The starting design is an 87-residue helical minibinder that lays its first helix across a ParB-like nuclease domain protein from Planctomycetia, with its second helix alongside. Nothing here is measured in the lab: the structures and the effect of each change are computed predictions.

Target: MTQRIDRTTQRVGDRYHVWHTPRLWEQTKDYPVVEVEIASLKHLDVVCWFRDSHPATLRNVAAHFVRMQEADERIPILLDPNGQIFDGAHRVAEAMAAGKTTIRAVQLRRVPPPDEVVDSID

Starting design: SKKEEEKQARIFYIGLMAAANYAIEQKKKGNTANAQAALEVIEFLIKSNPSLLFLGIKLMGKEFSPKSPEEAVKEFLDWVKKELAKQ

Co-folded model of the target and the binder:
Amino acid sequence: MTQRIDRTTQRVGDRYHVWHTPRLWEQTKDYPVVEVEIASLKHLDVVCWFRDSHPATLRNVAAHFVRMQEADERIPILLDPNGQIFDGAHRVAEAMAAGKTTIRAVQLRRVPPPDEVVDSID
Amino acid sequence: SKKEEEKQARIFYIGLMAAANYAIEQKKKGNTANAQAALEVIEFLIKSNPSLLFLGIKLMGKEFSPKSPEEAVKEFLDWVKKELAKQ
């Protein structure tokens, strides 16, 4: 399965909520960009990227190496209202790989309704 | 360059940890075949790149203390297997 750059996804129950990231950036265009400590972002300490529909095969692991290498950390990430990664995990991983301790972020004040709700994201 | 090599080692370590965490969660869910398959991917990667793993551990893997690339491979693989056995 190929992850799309213009989407972010969360599992909610047995289904997936999907947001189109251009819409999220338009809705937050006037929000402040802040520096956040990477150590505060707990998603990097738990299962990330890999799931039942996207297992840690050699192909998928290698694809994530490439995404981390190609990520543009100058583009702010999106945080949910609790300050955790909503979009941009590869940008955070690239910043960590570059030895950085902070990353630029825009924080959502609420989670908007999803653009799509689907049974699978493959 | 040293900076680029260190970046590659960190990327490698981050991706390996993501794969290990996936294996552990799959085992916890009872998906033993998926966990075993991911373990085999991890083993292949680290045995193919022992020096890169060694450097990644030195930069990021503070709970490991290998003294050589060969020890790094053994310590990392033993750790994943031990975590899987706990599930």

On the first helix, K7 forms a salt bridge with target E94, while R10, I11, F12 and I14 cover a largely hydrophobic surface around target F65, M68 and A97. Further along, A18, Y22, E25, Q26 and K29 follow the target loop that runs from V46 to T57. From the second helix, V41, F44 and L45 gather around target L58. Every mutation is in the binder, and each design builds on the best design so far, which is replaced only by an improvement.

Carrying G15->M/N21->Q, the design is predicted to bind more weakly than the start. Glycine only grazes target F65 and M68, whereas methionine presses against them and reaches W49, F50, V61 and H64. Q21 remains peripheral. The added contact brings no benefit, perhaps because the helix already sits too close to admit a long side chain.

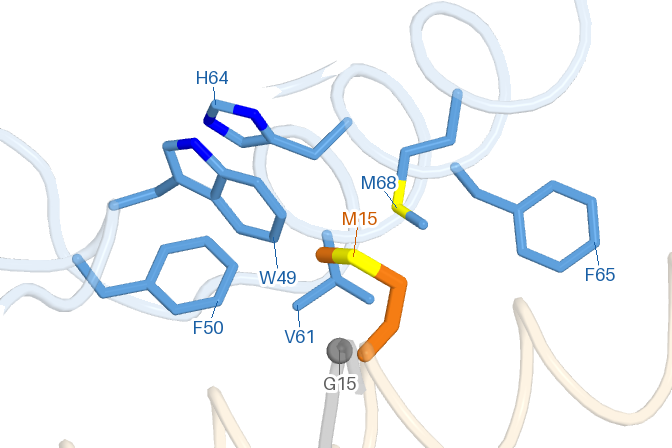
G15->M beside target W49, F50, V61, H64, F65 and M68, with the old residue gray, the new one orange and the target blue. These views use one predicted model apiece and draw its polar contacts as dashes; the text follows the consensus of the predictions, so the two can differ.

Variant Y22->L/E25->D behaves in the model as a badly compromised binder. It has no reliable placement, so the new contacts cannot be read. The tyrosine lies against target F50, R51, P55 and A56, and the glutamate against V47; shorter replacements may not span those distances.

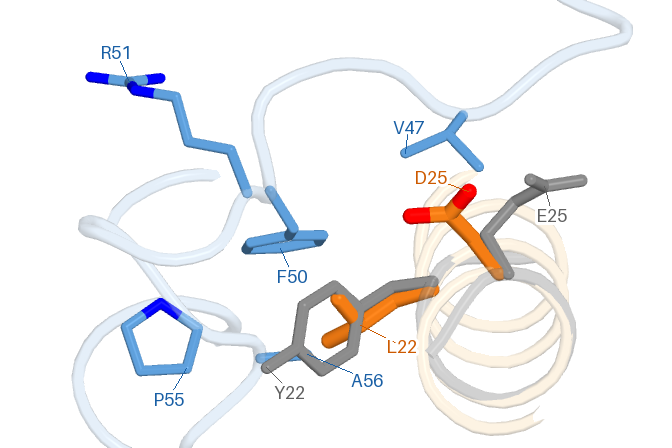
Y22->L/E25->D laid onto the earlier pose, with target V47, F50, R51, P55 and A56.

According to the structural model, Q8->E/N31->E leaves binding essentially unaffected. The original residues only brush target Q69 and D52, and neither glutamate makes a lasting contact, so there seems little to lose.

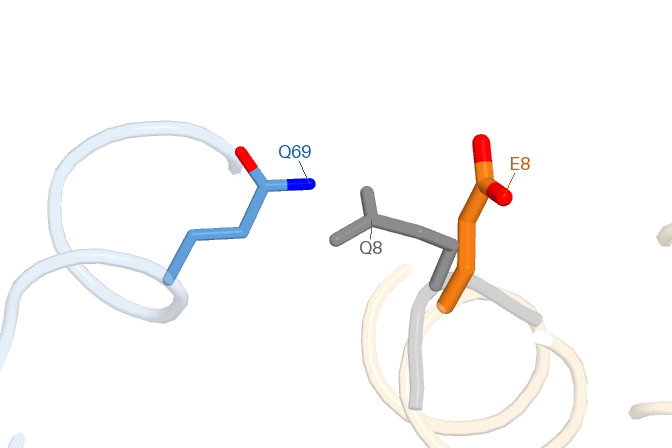
Q8->E near target Q69.

For I11->L/E25->L, the predicted consequence is a large loss of binding, with no dependable docked arrangement. I11 normally nestles among target F65, M68, Q69 and A97. Leucine has the same volume but branches differently, which could spoil that fit, although the change beside target V47 may matter as much.

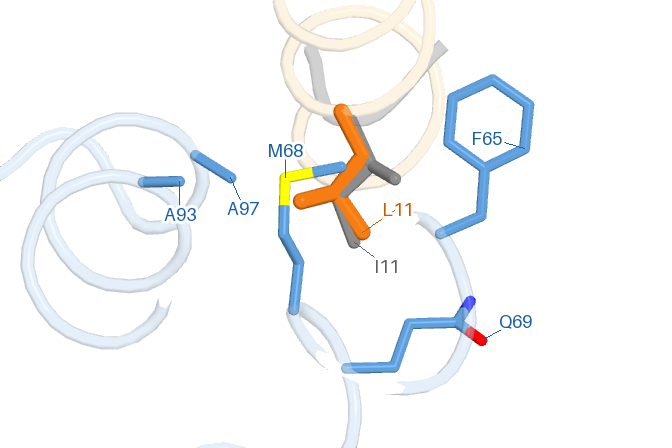
I11->L among target F65, M68, Q69, A93 and A97.

A18->Q/N21->L appears to improve modelled binding, and both mutations are carried forward. Q18 keeps alanine's packing against target W49 and F50 and adds hydrogen bonds to the backbone of L44, V46, C48 and W49. An amide both donates and accepts, which suits a loop's exposed peptide groups. Next to it, L21 turns a glancing contact into hydrophobic packing with target V46 and V47. Either or both could explain the gain.

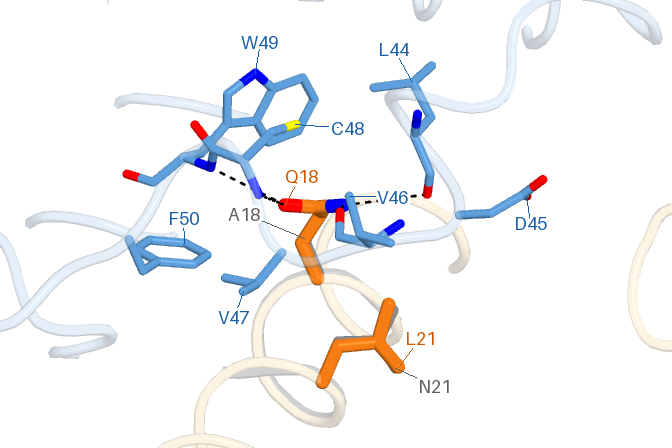
A18->Q/N21->L along target L44 to F50.

Predicted binding after I11->L/L45->R is far worse than that of the best design so far. Both positions keep their neighbours, but binder R10 loses a hydrogen bond to the backbone of target A97, and binder F12 leaves target F65. The first helix may have shifted, and arginine's charge is probably a poor match for target L58.

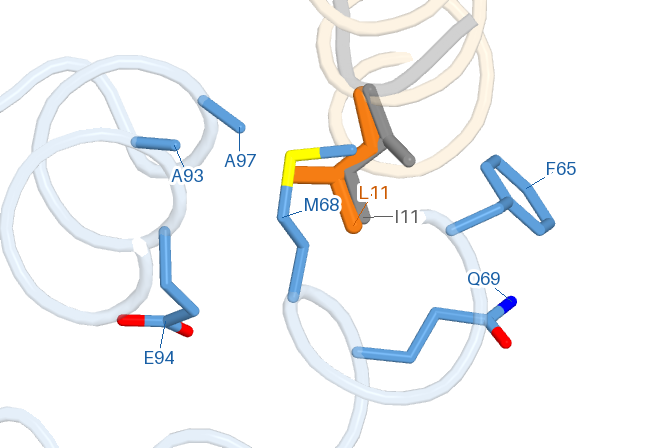
I11->L with target F65, M68, Q69, A93, E94 and A97.

With R10->M/A38->W, the binder is expected to be much weaker, and its position becomes uncertain. Methionine's side chain cannot replace arginine's as a hydrogen-bond donor to target A97. Tryptophan adds great bulk where alanine just reaches target A56, so crowding is also possible.

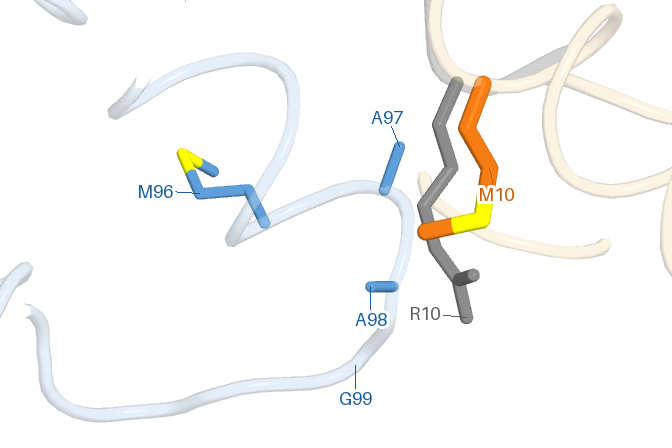
R10->M beside target M96 to G99.

Variant I11->V/I14->F comes out as a severely weakened binder in the prediction. F14 meets the same target residues as isoleucine, namely W49, M68, A93 and M96, while V11 no longer reaches A97. Contacts also lapse between binder K7 and target A97, binder Q8 and target Q69, and binder L21 and target V46, suggesting that the whole helix seats less well.

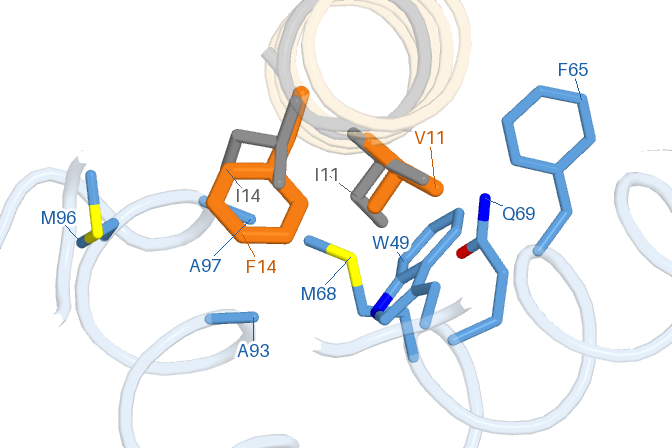
I11->V/I14->F among target W49, F65, M68, Q69, A93, M96 and A97.

In the model, R10->G/E25->Q greatly increases binding, and this becomes the best design so far. Glycine gives up the hydrogen bond and most of the contact with target A97, while Q25 rests on target V47 as glutamate did. Binder K7, Q18 and M60 gain packing against target A98, V47 and M96, respectively. Removing a long side chain may let the binder settle, and a neutral amide may suit the valine better, but the contacts do not fully explain so large a gain.

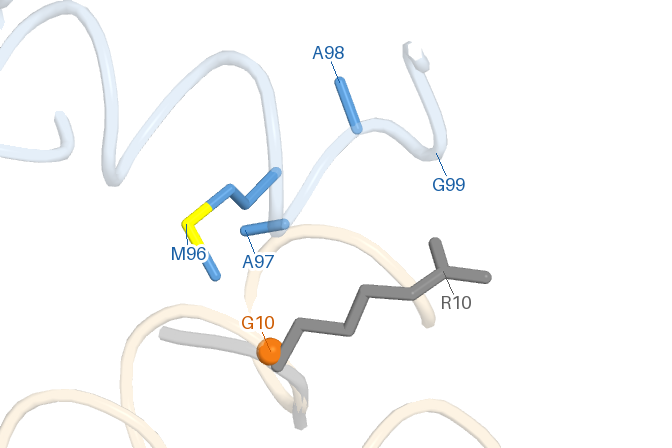
R10->G beside target M96 to G99.

S65->N/E75->Q makes no appreciable difference to predicted binding and is not kept. These binder positions, in a loop and the fourth helix, have no persistent contact with the target before or after.

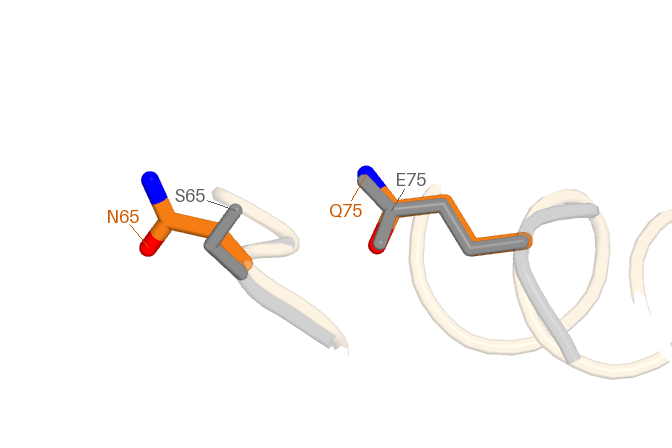
S65->N/E75->Q, with no target residue near enough to draw.

K7->L/A38->K appears to impair modelled binding severely, leaving no trustworthy pose. Leucine cannot form the salt bridge to target E94, and lysine puts a long, charged chain near target A56. Either could be responsible.

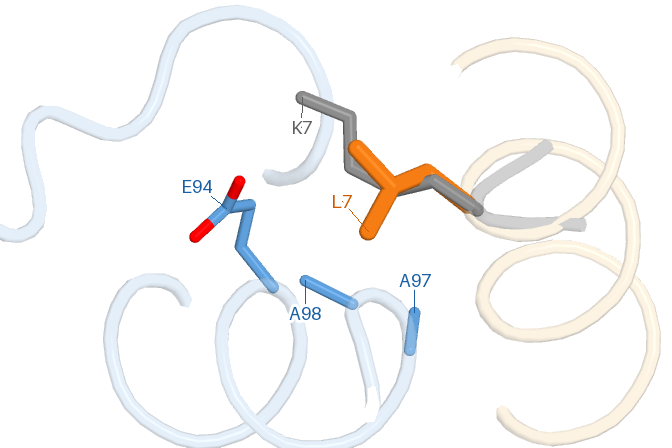
K7->L laid onto the earlier pose, with target E94, A97 and A98.

After K7->D/V41->I, computed binding falls far below that of the best design so far. Aspartate places a negative charge close to target E94, turning attraction into likely repulsion. I41 still meets target T57 and L58, while binder Q18 and L21 both lose target V47. The charge reversal is the more obvious suspect, though it is not tested alone.

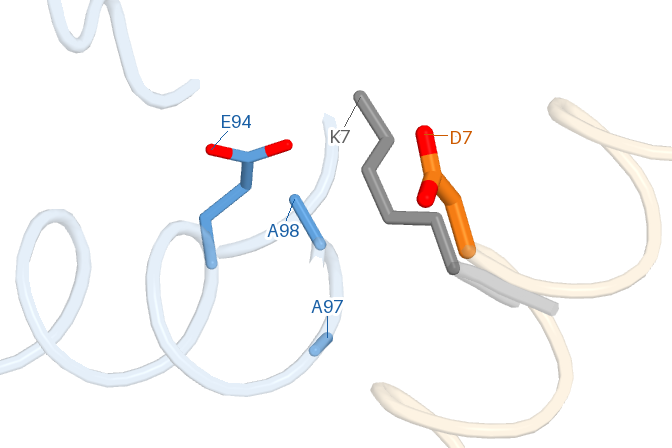
K7->D facing target E94, A97 and A98.

Carrying G15->Y/K29->Y, the design is predicted to bind far more weakly and cannot be placed with confidence. It gives up the lysine that pairs with target D52 and introduces a ring facing target F65 and M68. As with methionine at position 15, lack of room is a plausible cause.

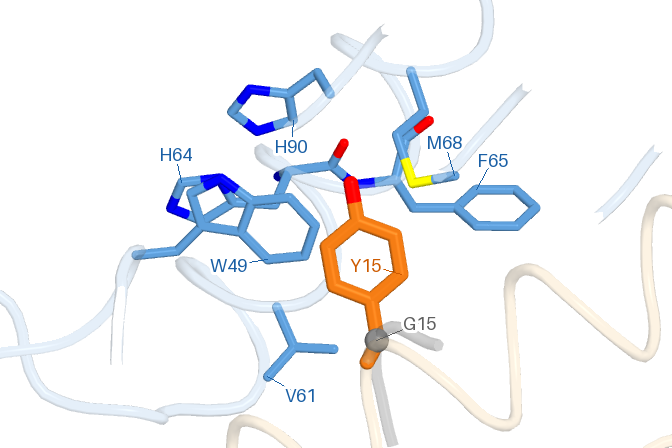
G15->Y among target W49, V61, H64, F65, M68 and H90.

Variant F12->H/L21->I is modelled as a poorer binder. Histidine still lies against target F65, but I21 trades target V46 and V47 for C48, and binder Q18 loses its hydrogen bonds to the V46 and C48 backbone. Isoleucine branches close to the main chain, which may disturb the neighbouring glutamine's hold on the loop.

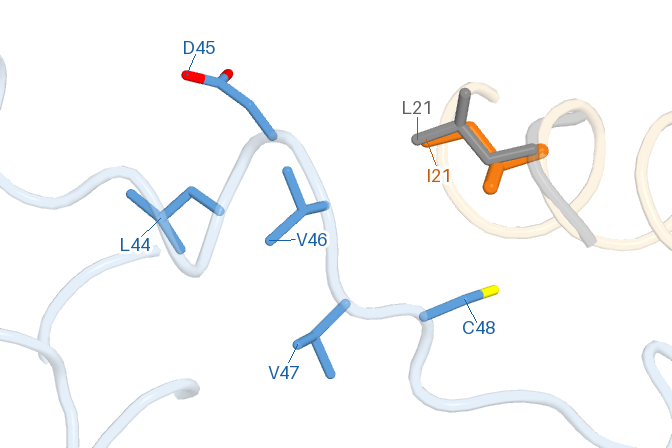
L21->I along target L44 to C48.

According to the prediction, K7->I/Y22->D decreases binding. I7 keeps target A97 and A98 but forfeits the E94 salt bridge, and D22 keeps target F50 and A56 but loses R51 and P55. Both the missing charge pair and the missing ring surface could contribute.

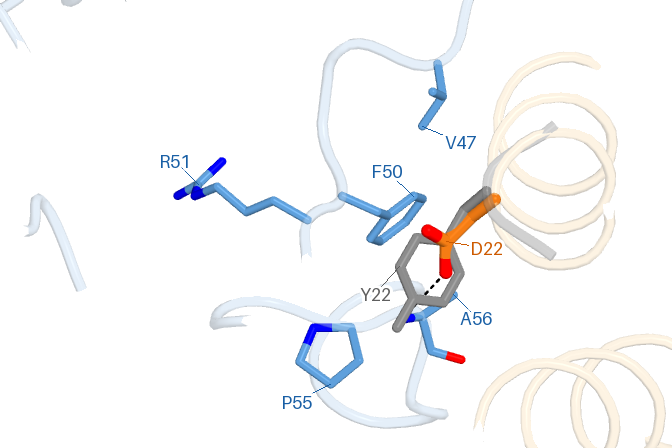
Y22->D with target V47, F50, R51, P55 and A56.

The computed consequence of E6->D/I11->L is a loss of binding. Position 6 only skims target A97 either way. L11 gains contact with that alanine, but binder F12 again comes away from target F65, as with I11->L/L45->R. The repetition points toward the shape of leucine.

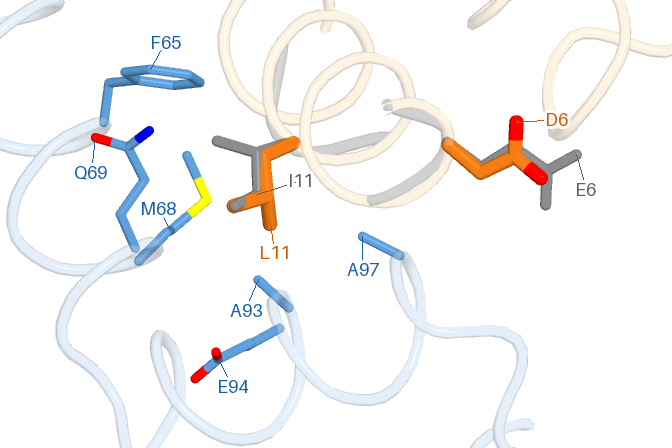
E6->D/I11->L with target F65, M68, Q69, A93, E94 and A97.

L21->I/A38->F appears to weaken predicted binding sharply. I21 again shifts to target C48, and binder Q18 loses the same backbone hydrogen bonds, which strengthens the link to isoleucine. F38 spreads over target P55, A56 and T57, yet the loss is larger than with F12->H/L21->I, so the ring may act as a wedge.

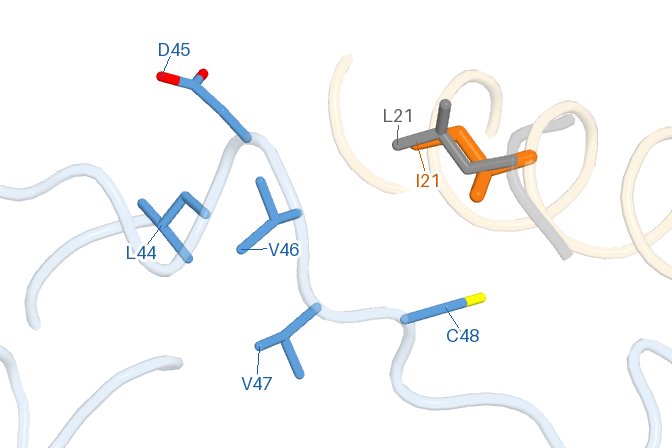
L21->I beside target L44 to C48.

Modelled binding after I14->F/A38->I is far worse than that of the best design so far. F14 retains target W49, M68 and A93, and I38 leans on target A56. Binder Y22 gains loop contacts, but K7 loses target A97 and A98, and Q18 loses target V47. Extra bulk may be tilting the binder.

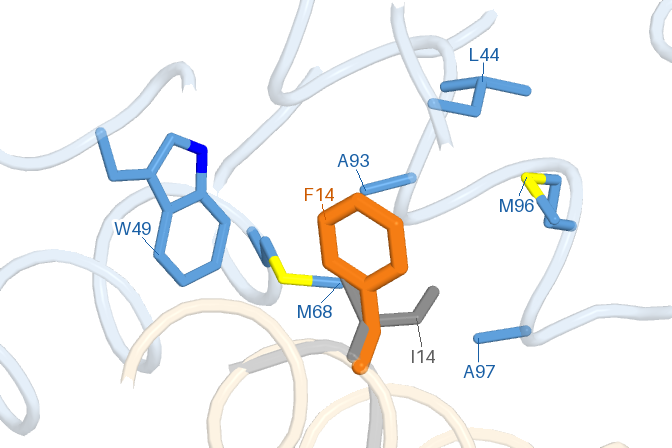
I14->F among target L44, W49, M68, A93, M96 and A97.

Carrying L21->F/K29->R, the binder is expected to be about as strong as the best design so far, and the pair is not kept. Phenylalanine holds target V46 and V47 and adds D45, while arginine loses the salt bridge to target D52. The effects may each be small, or they may cancel.

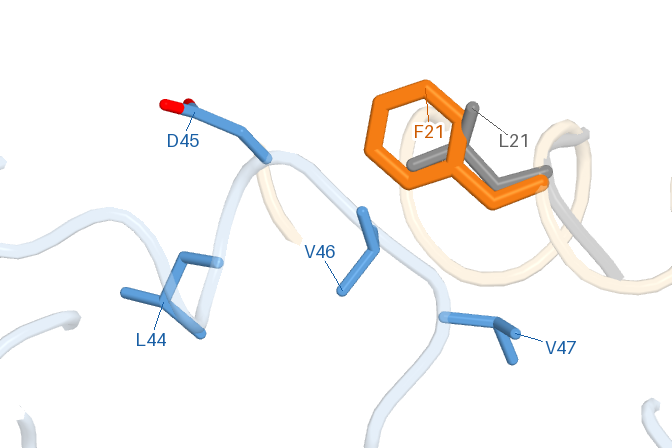
L21->F along target L44 to V47.

The best design overall carries R10->G/A18->Q/N21->L/E25->Q. It has a confidently modelled interface and is predicted to bind far better than the start.

Final design: SKKEEEKQAGIFYIGLMQAALYAIQQKKKGNTANAQAALEVIEFLIKSNPSLLFLGIKLMGKEFSPKSPEEAVKEFLDWVKKELAKQ

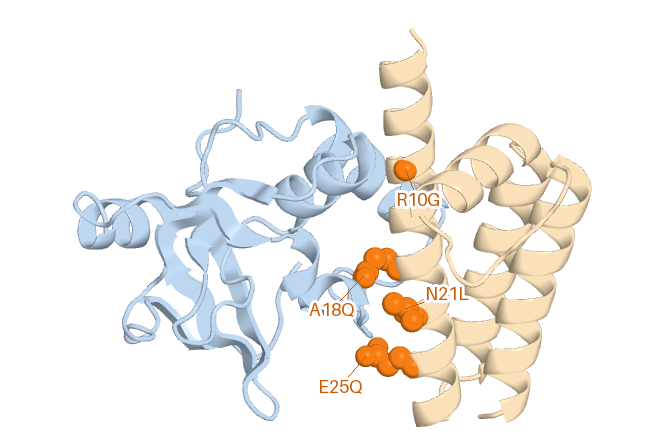
The final complex, with the target pale blue, the binder pale orange and the side chains that differ from the start as orange spheres.

The predictions favor a first helix that sits close to the target and engages the backbone of its loop. That means glutamine at binder position 18 for hydrogen bonds, with leucine at 21 to cover target V46 and V47; phenylalanine seems tolerated there, whereas isoleucine is disfavored. Glycine at 10 and glutamine at 25 are favored as a pair. The rest of the interface relies on a positive K7 opposite target E94, isoleucines at 11 and 14 on the hydrophobic patch, aromatic F12 and Y22 against target F65 and the loop, and nonpolar second-helix residues around target L58.

Because the mutations come in pairs, the warnings rest on recurring patterns. The predictions argue for keeping binder G15 and A38 small, and against reshaping I11 or I14, removing the charge of K7, or stripping the ring from Y22. On this surface, a larger side chain that touches more of the target often accompanies weaker predicted binding.